# Building a nanobody interface, one mutation at a time

The target is a DUF6894 domain-containing protein from Lichenibacterium, a domain of unknown function. The binder is a nanobody, a single antibody domain that meets its target mostly through three loops, CDR1, CDR2 and CDR3. Residues are numbered sequentially along each chain, not by an antibody scheme.

Target sequence: MPRYYFDIYDNENLFQDDYGIELESLYAARDQAIALLPDVARDVLPDGDHHTFKAVVKCRERRVRYVVSLTLDGAWVEPPTYAEGEPAPP

Starting nanobody: EVQLQASGGGFVQPGGSLRLSCAASGYTGSIFAIGWFRQAPGKEREFVSAISMGRRGRTYYADSVKGRFTISRDNSKNTVYLQMNSLRAEDTATYYCAPVLPAFLDLYAPSPDYWGQGTQVTVSS

Every structure and binding effect described here is a computed estimate, and only experiments could confirm it.

In the starting model, the nanobody sits against a target helix and its neighboring strands and loops. In CDR1, binder F32 rests on target F15, V40 and D43. CDR2 brings three arginines: R55 pairs with target D47, R58 pairs with D43 but also lies near the like-charged R42, and R56 lies along D43, V44 and P46. Just beyond CDR2, Y60 hydrogen-bonds to D43. In CDR3, F104 fits among target F6, I21, Q32 and L36, L101 and A103 touch L36, Y108 meets I21, and Y114 meets Y19.

Each round mutates the parent sequence, meaning the best design so far.

## Round 1: F to H at position 32, A to V at position 109, S to M at position 111

What happens when CDR1 swaps F32 for histidine while CDR3 takes valine at 109 and methionine at 111? The trio is predicted to destabilize the complex, so the parent sequence stays. F32 had covered target F15, V40 and D43, while A109 and S111 had no steady contact. The variant's modelled placement is too uncertain to read new contacts from. Histidine is more polar than phenylalanine, which may suit F15 and V40 less well, but the three mutations cannot be separated.

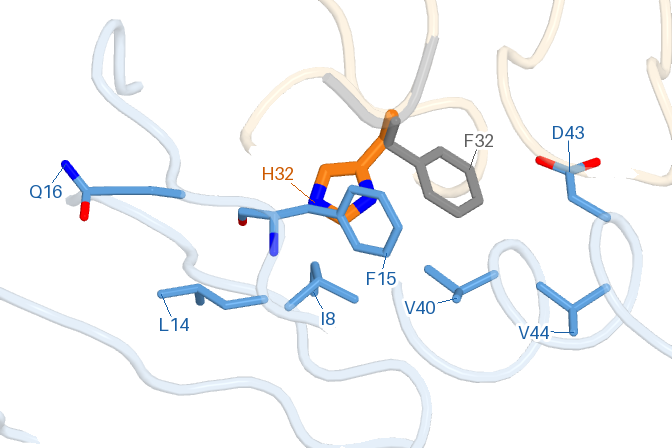
F to H at position 32, old side chain gray and new one orange, laid onto the earlier design's pose beside target F15, V40 and D43 in blue. In every panel, a dashed line is a polar contact in that particular model; the description keeps to bonds found in a majority of the models.

## Round 2: P to S at position 112

Does it matter whether CDR3 has proline or serine at position 112? Affinity is expected to stay about the same, and the parent sequence is kept. Neither residue makes a steady contact with the target, which fits the flat result.

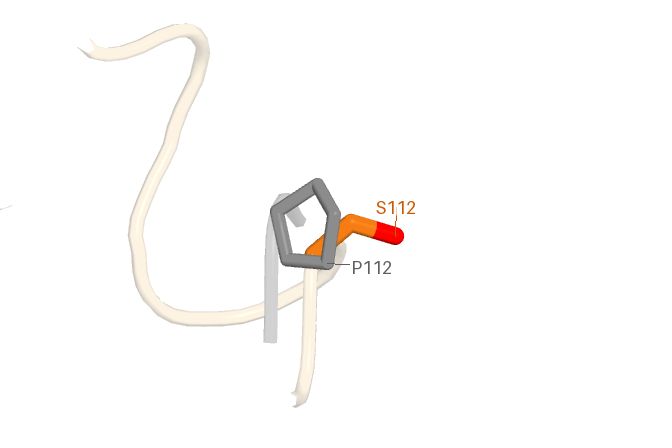
P to S at position 112, with no target residue close enough to be drawn.

## Round 3: G to Q at position 54, S to D at position 111

Can CDR2 use a glutamine at position 54, paired with aspartate at 111 in CDR3? The pair is expected to enhance affinity and becomes the new parent sequence. G54 had no steady contact; Q54 lies against target F15, D43 and V44. D111 gains a hydrogen bond to Y19 through its backbone, and nearby L107 now meets I21. R56 gives up V44 and P46. Glutamine's longer side chain probably helps by covering surface that glycine cannot reach, though the share owed to each mutation is unknown.

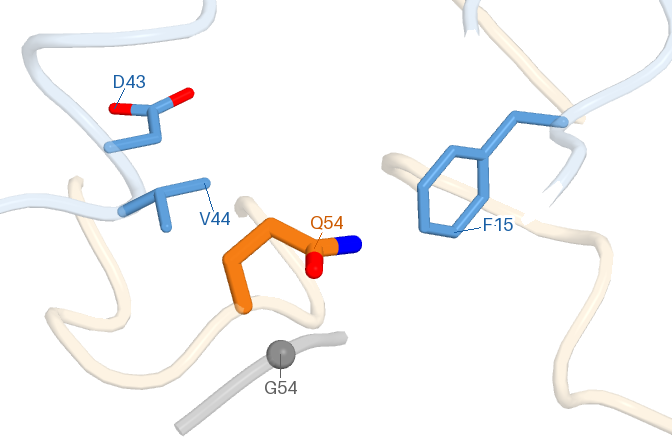
G to Q at position 54, near target F15, D43 and V44.

## Round 4: F to L at position 104, D to L at position 113

Will leucine do at position 104, with a second leucine replacing D113, also in CDR3? This double mutation is predicted to destabilize the complex, and the parent sequence stands. L104 keeps target F6, I21 and Q32 but loses L36, and W115 lets go of Y19. Position 113 has no steady contact before or after. The smaller side chain at 104 may fill its site less fully, but the blame could lie with either mutation.

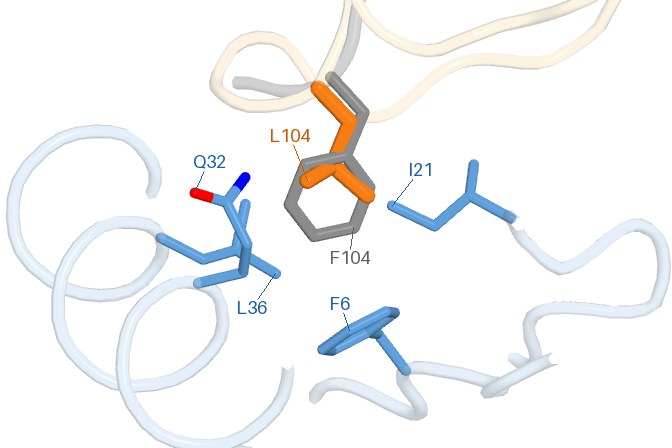
F to L at position 104, near target F6, I21, Q32 and L36.

## Round 5: R to G at position 58

How much does the CDR2 arginine at position 58 contribute, if glycine takes its place? The mutation is expected to reduce affinity, so it is not carried forward. R58 had formed a salt bridge with target D43 and lain along R42, despite their like charges. G58 only grazes D43. New hydrogen bonds from S52 to D43 and from Y60 to R42 do not make up the difference. The likely cost is the lost positive charge beside an acidic residue.

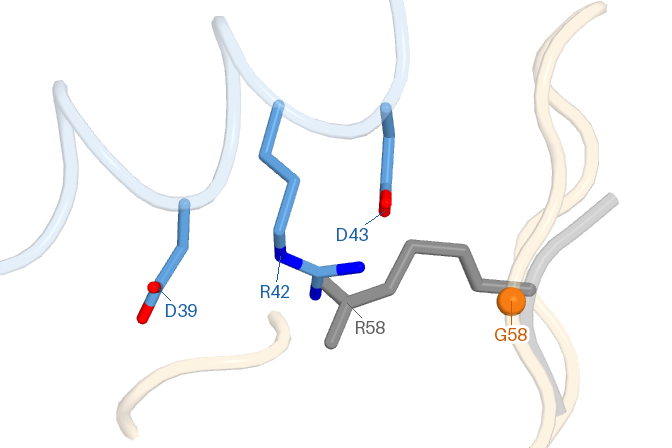
R to G at position 58, near target D39, R42 and D43.

## Round 6: R to T at position 56

Is a second CDR2 arginine, R56, just as important, or can threonine stand in? The complex is predicted to be about equally stable, and the parent sequence is unchanged. R56 touched target D43 and hydrogen-bonded to the backbone of L45. T56 still touches D43 and hydrogen-bonds to that residue's backbone instead. One polar contact seems to replace another.

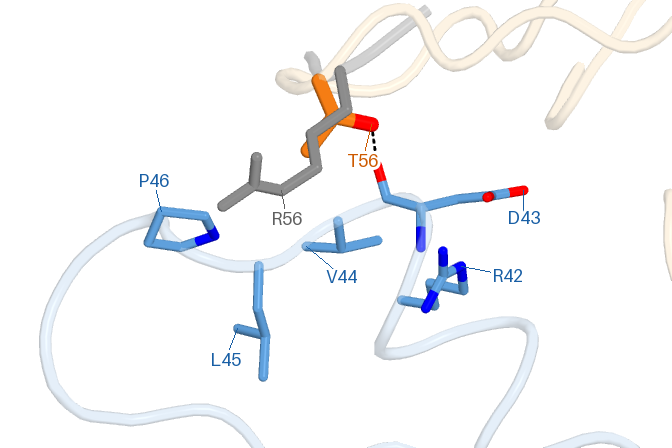
R to T at position 56, near target R42, D43, V44, L45 and P46.

## Round 7: A to G at position 103, F to L at position 104

What if two neighbors in CDR3 both shrink, A103 to glycine and F104 to leucine? Affinity is expected to hold roughly steady, and the parent sequence remains. G103 gives up target L36 and D39 but gains a backbone hydrogen bond to Q32. L104 keeps I21 and Q32 while losing F6 and L36. Elsewhere, P99 and Y114 gain contacts with Y19 as Y108 and A109 lose theirs. These exchanges may balance out, so leucine at 104 seems tolerable in this setting.

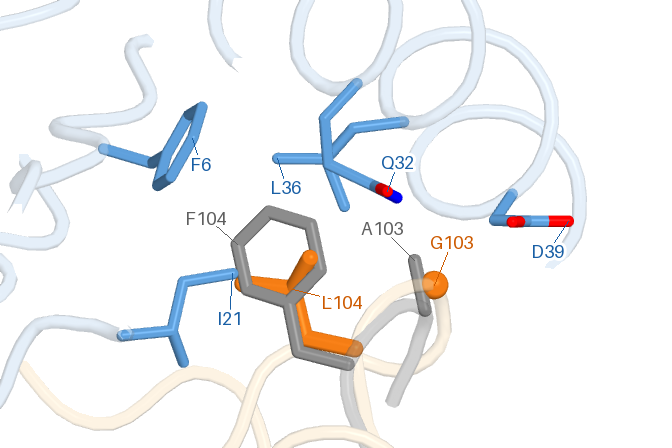
F to L at position 104 and A to G at position 103, near target F6, I21, Q32, L36 and D39.

## Round 8: S to N at position 52, F to I at position 104

Can isoleucine serve at position 104 while CDR2 takes asparagine at 52? Together they are predicted to destabilize the complex strongly, and neither is kept. N52 settles more firmly on target D43 than S52 did, but I104 holds only I21 of the four residues F104 had met. F32 and Q54 also lose contacts around D43. The smaller, non-aromatic side chain at 104 is a plausible cause, though not an isolated one.

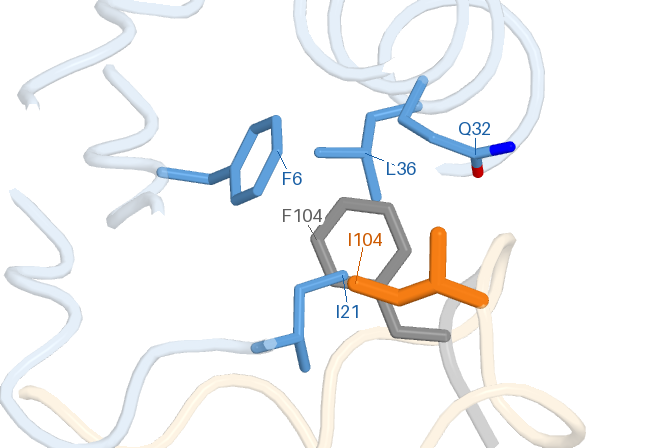
F to I at position 104, near target F6, I21, Q32 and L36.

## Round 9: F to H at position 32, S to Y at position 52, F to Y at position 104

Could more polar rings work at positions 32 and 104, with a tyrosine added at 52? This set is expected to reduce affinity greatly, and the parent sequence holds. The whole binding pose shifts. H32 now meets target I8 rather than F15, V40 and D43, and Y104 has no steady contact. Y52 does hydrogen-bond to D39, and R55 pairs with D10. Tyrosine's added hydroxyl may fit poorly in the greasy site F104 had filled, but three mutations are mixed here.

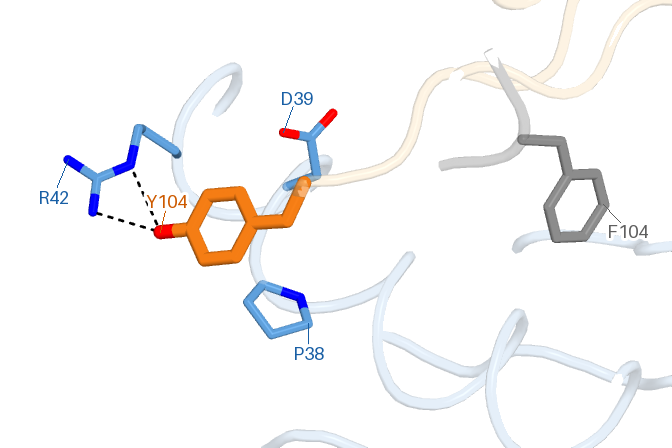
F to Y at position 104, with the old binder laid onto the new pose, near target P38, D39 and R42.

## Round 10: D to L at position 113

What does leucine do at position 113 on its own? It is predicted to destabilize the complex, so D113 stays. Neither side chain has a steady contact with the target, and no other contact changes. The contacts therefore leave the loss unexplained.

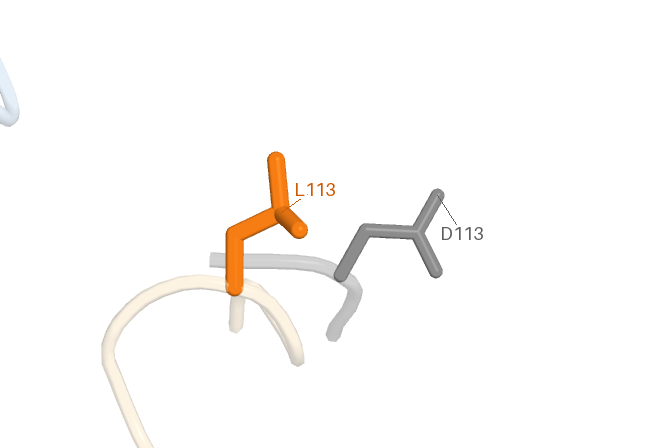
D to L at position 113, with no target residue close enough to be drawn.

## Round 11: S to M at position 30, R to T at position 56, P to S at position 112

What does methionine at position 30 in CDR1 do alongside threonine at 56 and serine at 112? The trio is expected to enhance affinity, and all three mutations enter the parent sequence. S30 had only grazed the target; M30 lies on N13, L14 and F15. T56 again bonds to D43, and S112 touches nothing. Since the other two made little difference alone, M30 probably brings most of the gain, its larger, greasy side chain suiting L14 and F15.

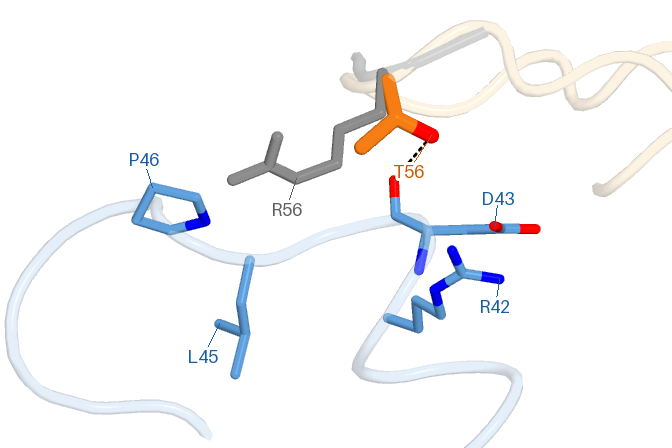
R to T at position 56, near target R42, D43, L45 and P46.

## Round 12: F to P at position 104

Can proline replace phenylalanine at position 104? Alone, it is predicted to destabilize the complex severely, and F104 is retained. P104 still touches target I21 and Q32 but loses F6 and L36. Neighboring P102 picks up L36, D39 and V40, without rescuing the prediction. Proline is smaller and lacks an aromatic ring, which probably leaves the site underfilled.

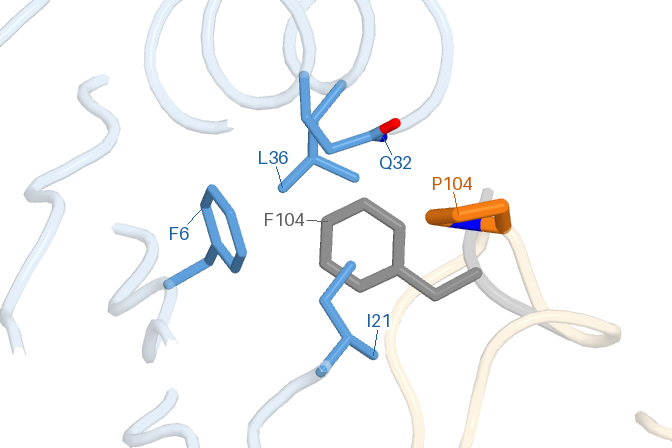
F to P at position 104, near target F6, I21, Q32 and L36.

## Round 13: M to S at position 30, A to G at position 103, L to F at position 105

What if M30 returns to serine, with glycine at 103 and phenylalanine at 105 in CDR3? This combination is expected to reduce affinity, and the parent sequence is kept. S30 slips back to grazing target L14, F15 and Q16, G103 weakens its hold on D39, and position 105 has no steady contact either way. Losing methionine's greasy surface is a likely contributor, but not a proven one.

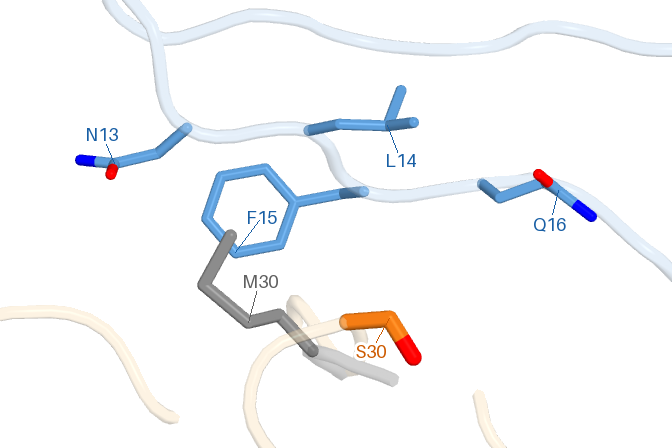
M to S at position 30, near target N13, L14, F15 and Q16.

## Round 14: R to N at position 55, R to Y at position 58, Y to F at position 114

Can CDR2 give up two arginines, R55 to asparagine and R58 to tyrosine, while Y114 in CDR3 becomes phenylalanine? The complex is predicted to be strongly destabilized, and none of these mutations advances. N55 keeps hydrogen bonds but no longer lies against target V44 and P46. Y58 still covers R42, while F114 keeps Y19 and loses D18. Removing two positive charges near acidic D43 and D47 may be costly, though the shares are unresolved.

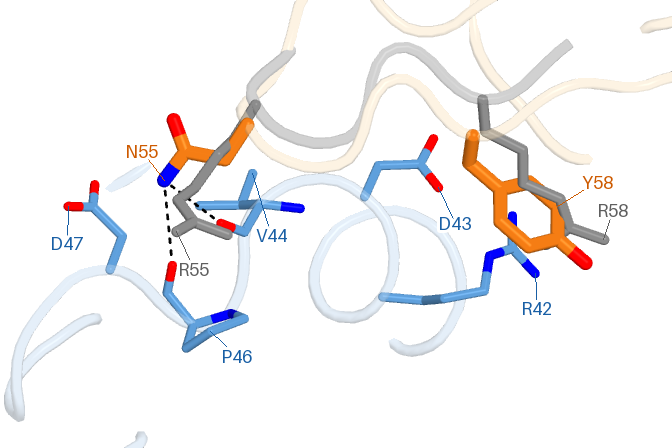
R to N at position 55 and R to Y at position 58, near target R42, D43, V44, P46 and D47.

## Round 15: L to M at position 101, Y to I at position 108

Are L101 and Y108, both in CDR3, replaceable by methionine and isoleucine? The pair is expected to reduce affinity sharply, and the parent sequence survives. M101 keeps target I8 and L36, just as L101 did. I108, however, loses both Y19 and I21. The missing aromatic ring at 108 is the likelier cause, but neither mutation is seen alone.

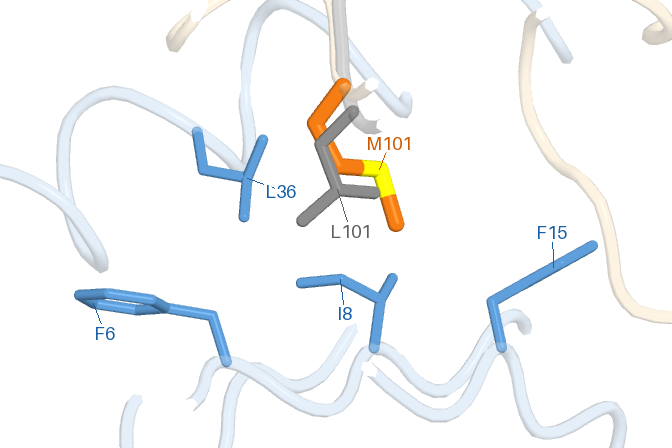
L to M at position 101, near target F6, I8, F15 and L36.

## Round 16: A to H at position 103

What does a histidine at position 103 bring to CDR3? By itself it is predicted to stabilize the complex, and it joins the parent sequence. A103 had touched only target D39. H103 hydrogen-bonds to both Q32 and D39 and lies on A35 and L36. R55 also regains its salt bridge with D47, while two hydrogen bonds to D43 disappear. Histidine is larger and polar, which plausibly lets it serve this mixed stretch of helix.

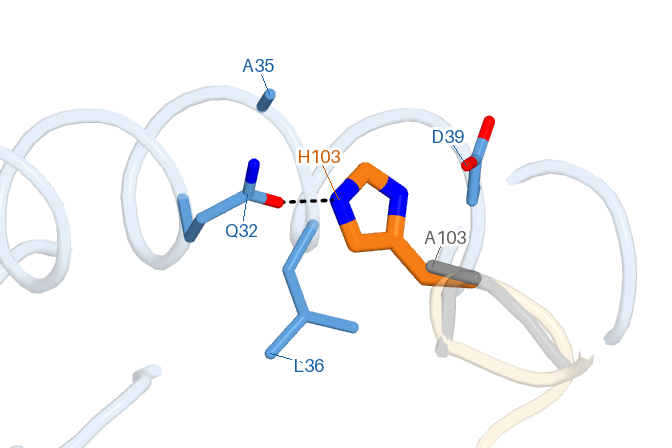
A to H at position 103, near target Q32, A35, L36 and D39.

## Round 17: F to L at position 104

With H103 next door, is leucine acceptable at position 104? The mutation is expected to reduce affinity greatly, and F104 stays. L104 keeps target I21 and Q32 but loses F6 and L36, and R55 drops its salt bridge with D47. Leucine probably fills the site less well, and its cost appears to depend on the surrounding sequence, since it was tolerated beside G103.

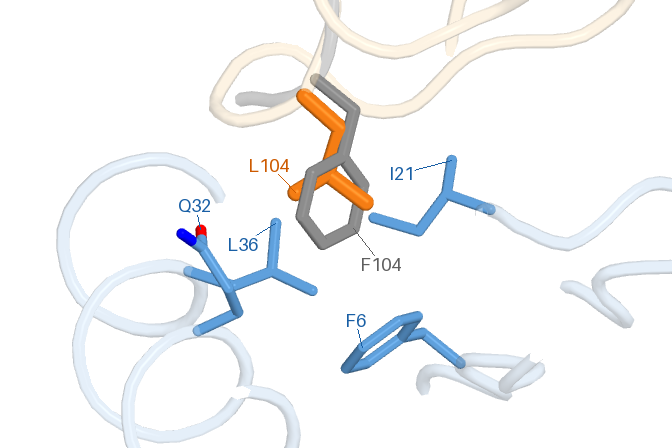
F to L at position 104, near target F6, I21, Q32 and L36.

## Round 18: T to S at position 56

Does position 56 need threonine, or is serine enough? Little change in stability is predicted, and T56 remains. S56 still touches target D43 and hydrogen-bonds to it. The two residues are both small and carry a hydroxyl, which likely explains the similar result.

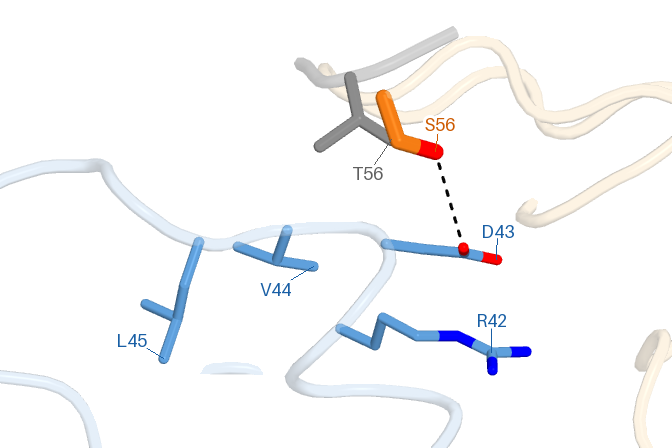
T to S at position 56, near target R42, D43, V44 and L45.

## Round 19: S to N at position 52, F to L at position 104, D to L at position 113

Can asparagine at position 52 offset leucines at 104 and 113? The trio is predicted to destabilize the complex strongly, leaving the parent sequence as it was. N52 adds a hydrogen bond to target D43, but L104 keeps only I21, and R55 loses its contact with D47. Position 113 again touches nothing. The underfilled site at 104 probably contributes, alongside the unexplained cost of L113.

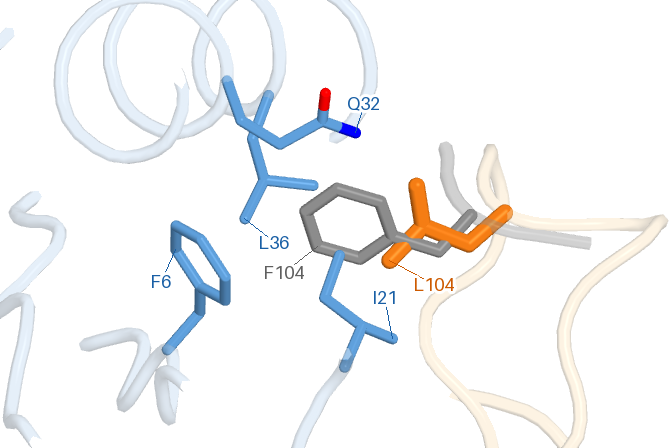
F to L at position 104, near target F6, I21, Q32 and L36.

## The final design

The best design is the parent sequence that came out of round 16. It carries M30, Q54, T56, H103, D111 and S112, and its affinity is predicted to be far higher than the starting design's.

Final nanobody: EVQLQASGGGFVQPGGSLRLSCAASGYTGMIFAIGWFRQAPGKEREFVSAISMQRTGRTYYADSVKGRFTISRDNSKNTVYLQMNSLRAEDTATYYCAPVLPHFLDLYAPDSDYWGQGTQVTVSS

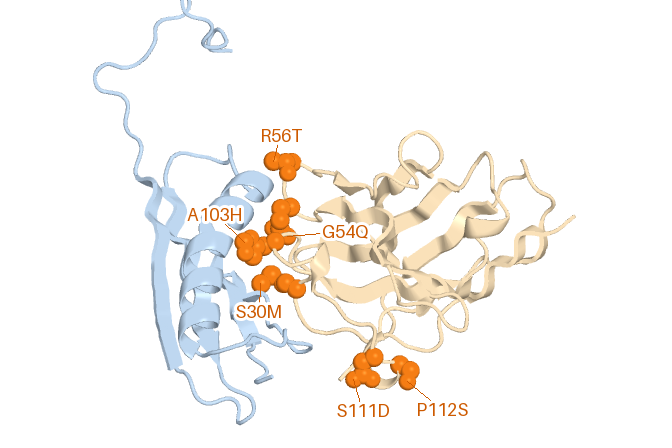
The whole final complex, target pale blue and binder pale orange, with the side chains that differ from the start as orange spheres.

## What this target wants from a binder

The predictions favor a large, greasy aromatic at binder position 104, set among target F6, I21, Q32 and L36. Phenylalanine does best there; proline alone and leucine beside H103 are both costly, and isoleucine and tyrosine appear only in losing combinations. Next to it, position 103 favors histidine, which can both hydrogen-bond to Q32 and D39 and cover A35 and L36.

Around target L14 and F15, the predictions lean toward greasy side chains: methionine at 30 and phenylalanine at 32. Glutamine at 54 also looks useful there, though it was only tested together with D111.

Near acidic D43 and D47, arginine is favored at 58 and probably at 55. Position 56 is more forgiving, accepting arginine, threonine or serine. Tyrosine at 108, facing Y19 and I21, is best kept, though its evidence comes from a double mutation.

What to avoid is shrinking position 104, stripping positive charge from 55 and 58, and putting leucine at 113, where even a residue without contacts matters. Position 112 seems free to vary, and position 52 remains open because its mutations were always tried beside changes at 104.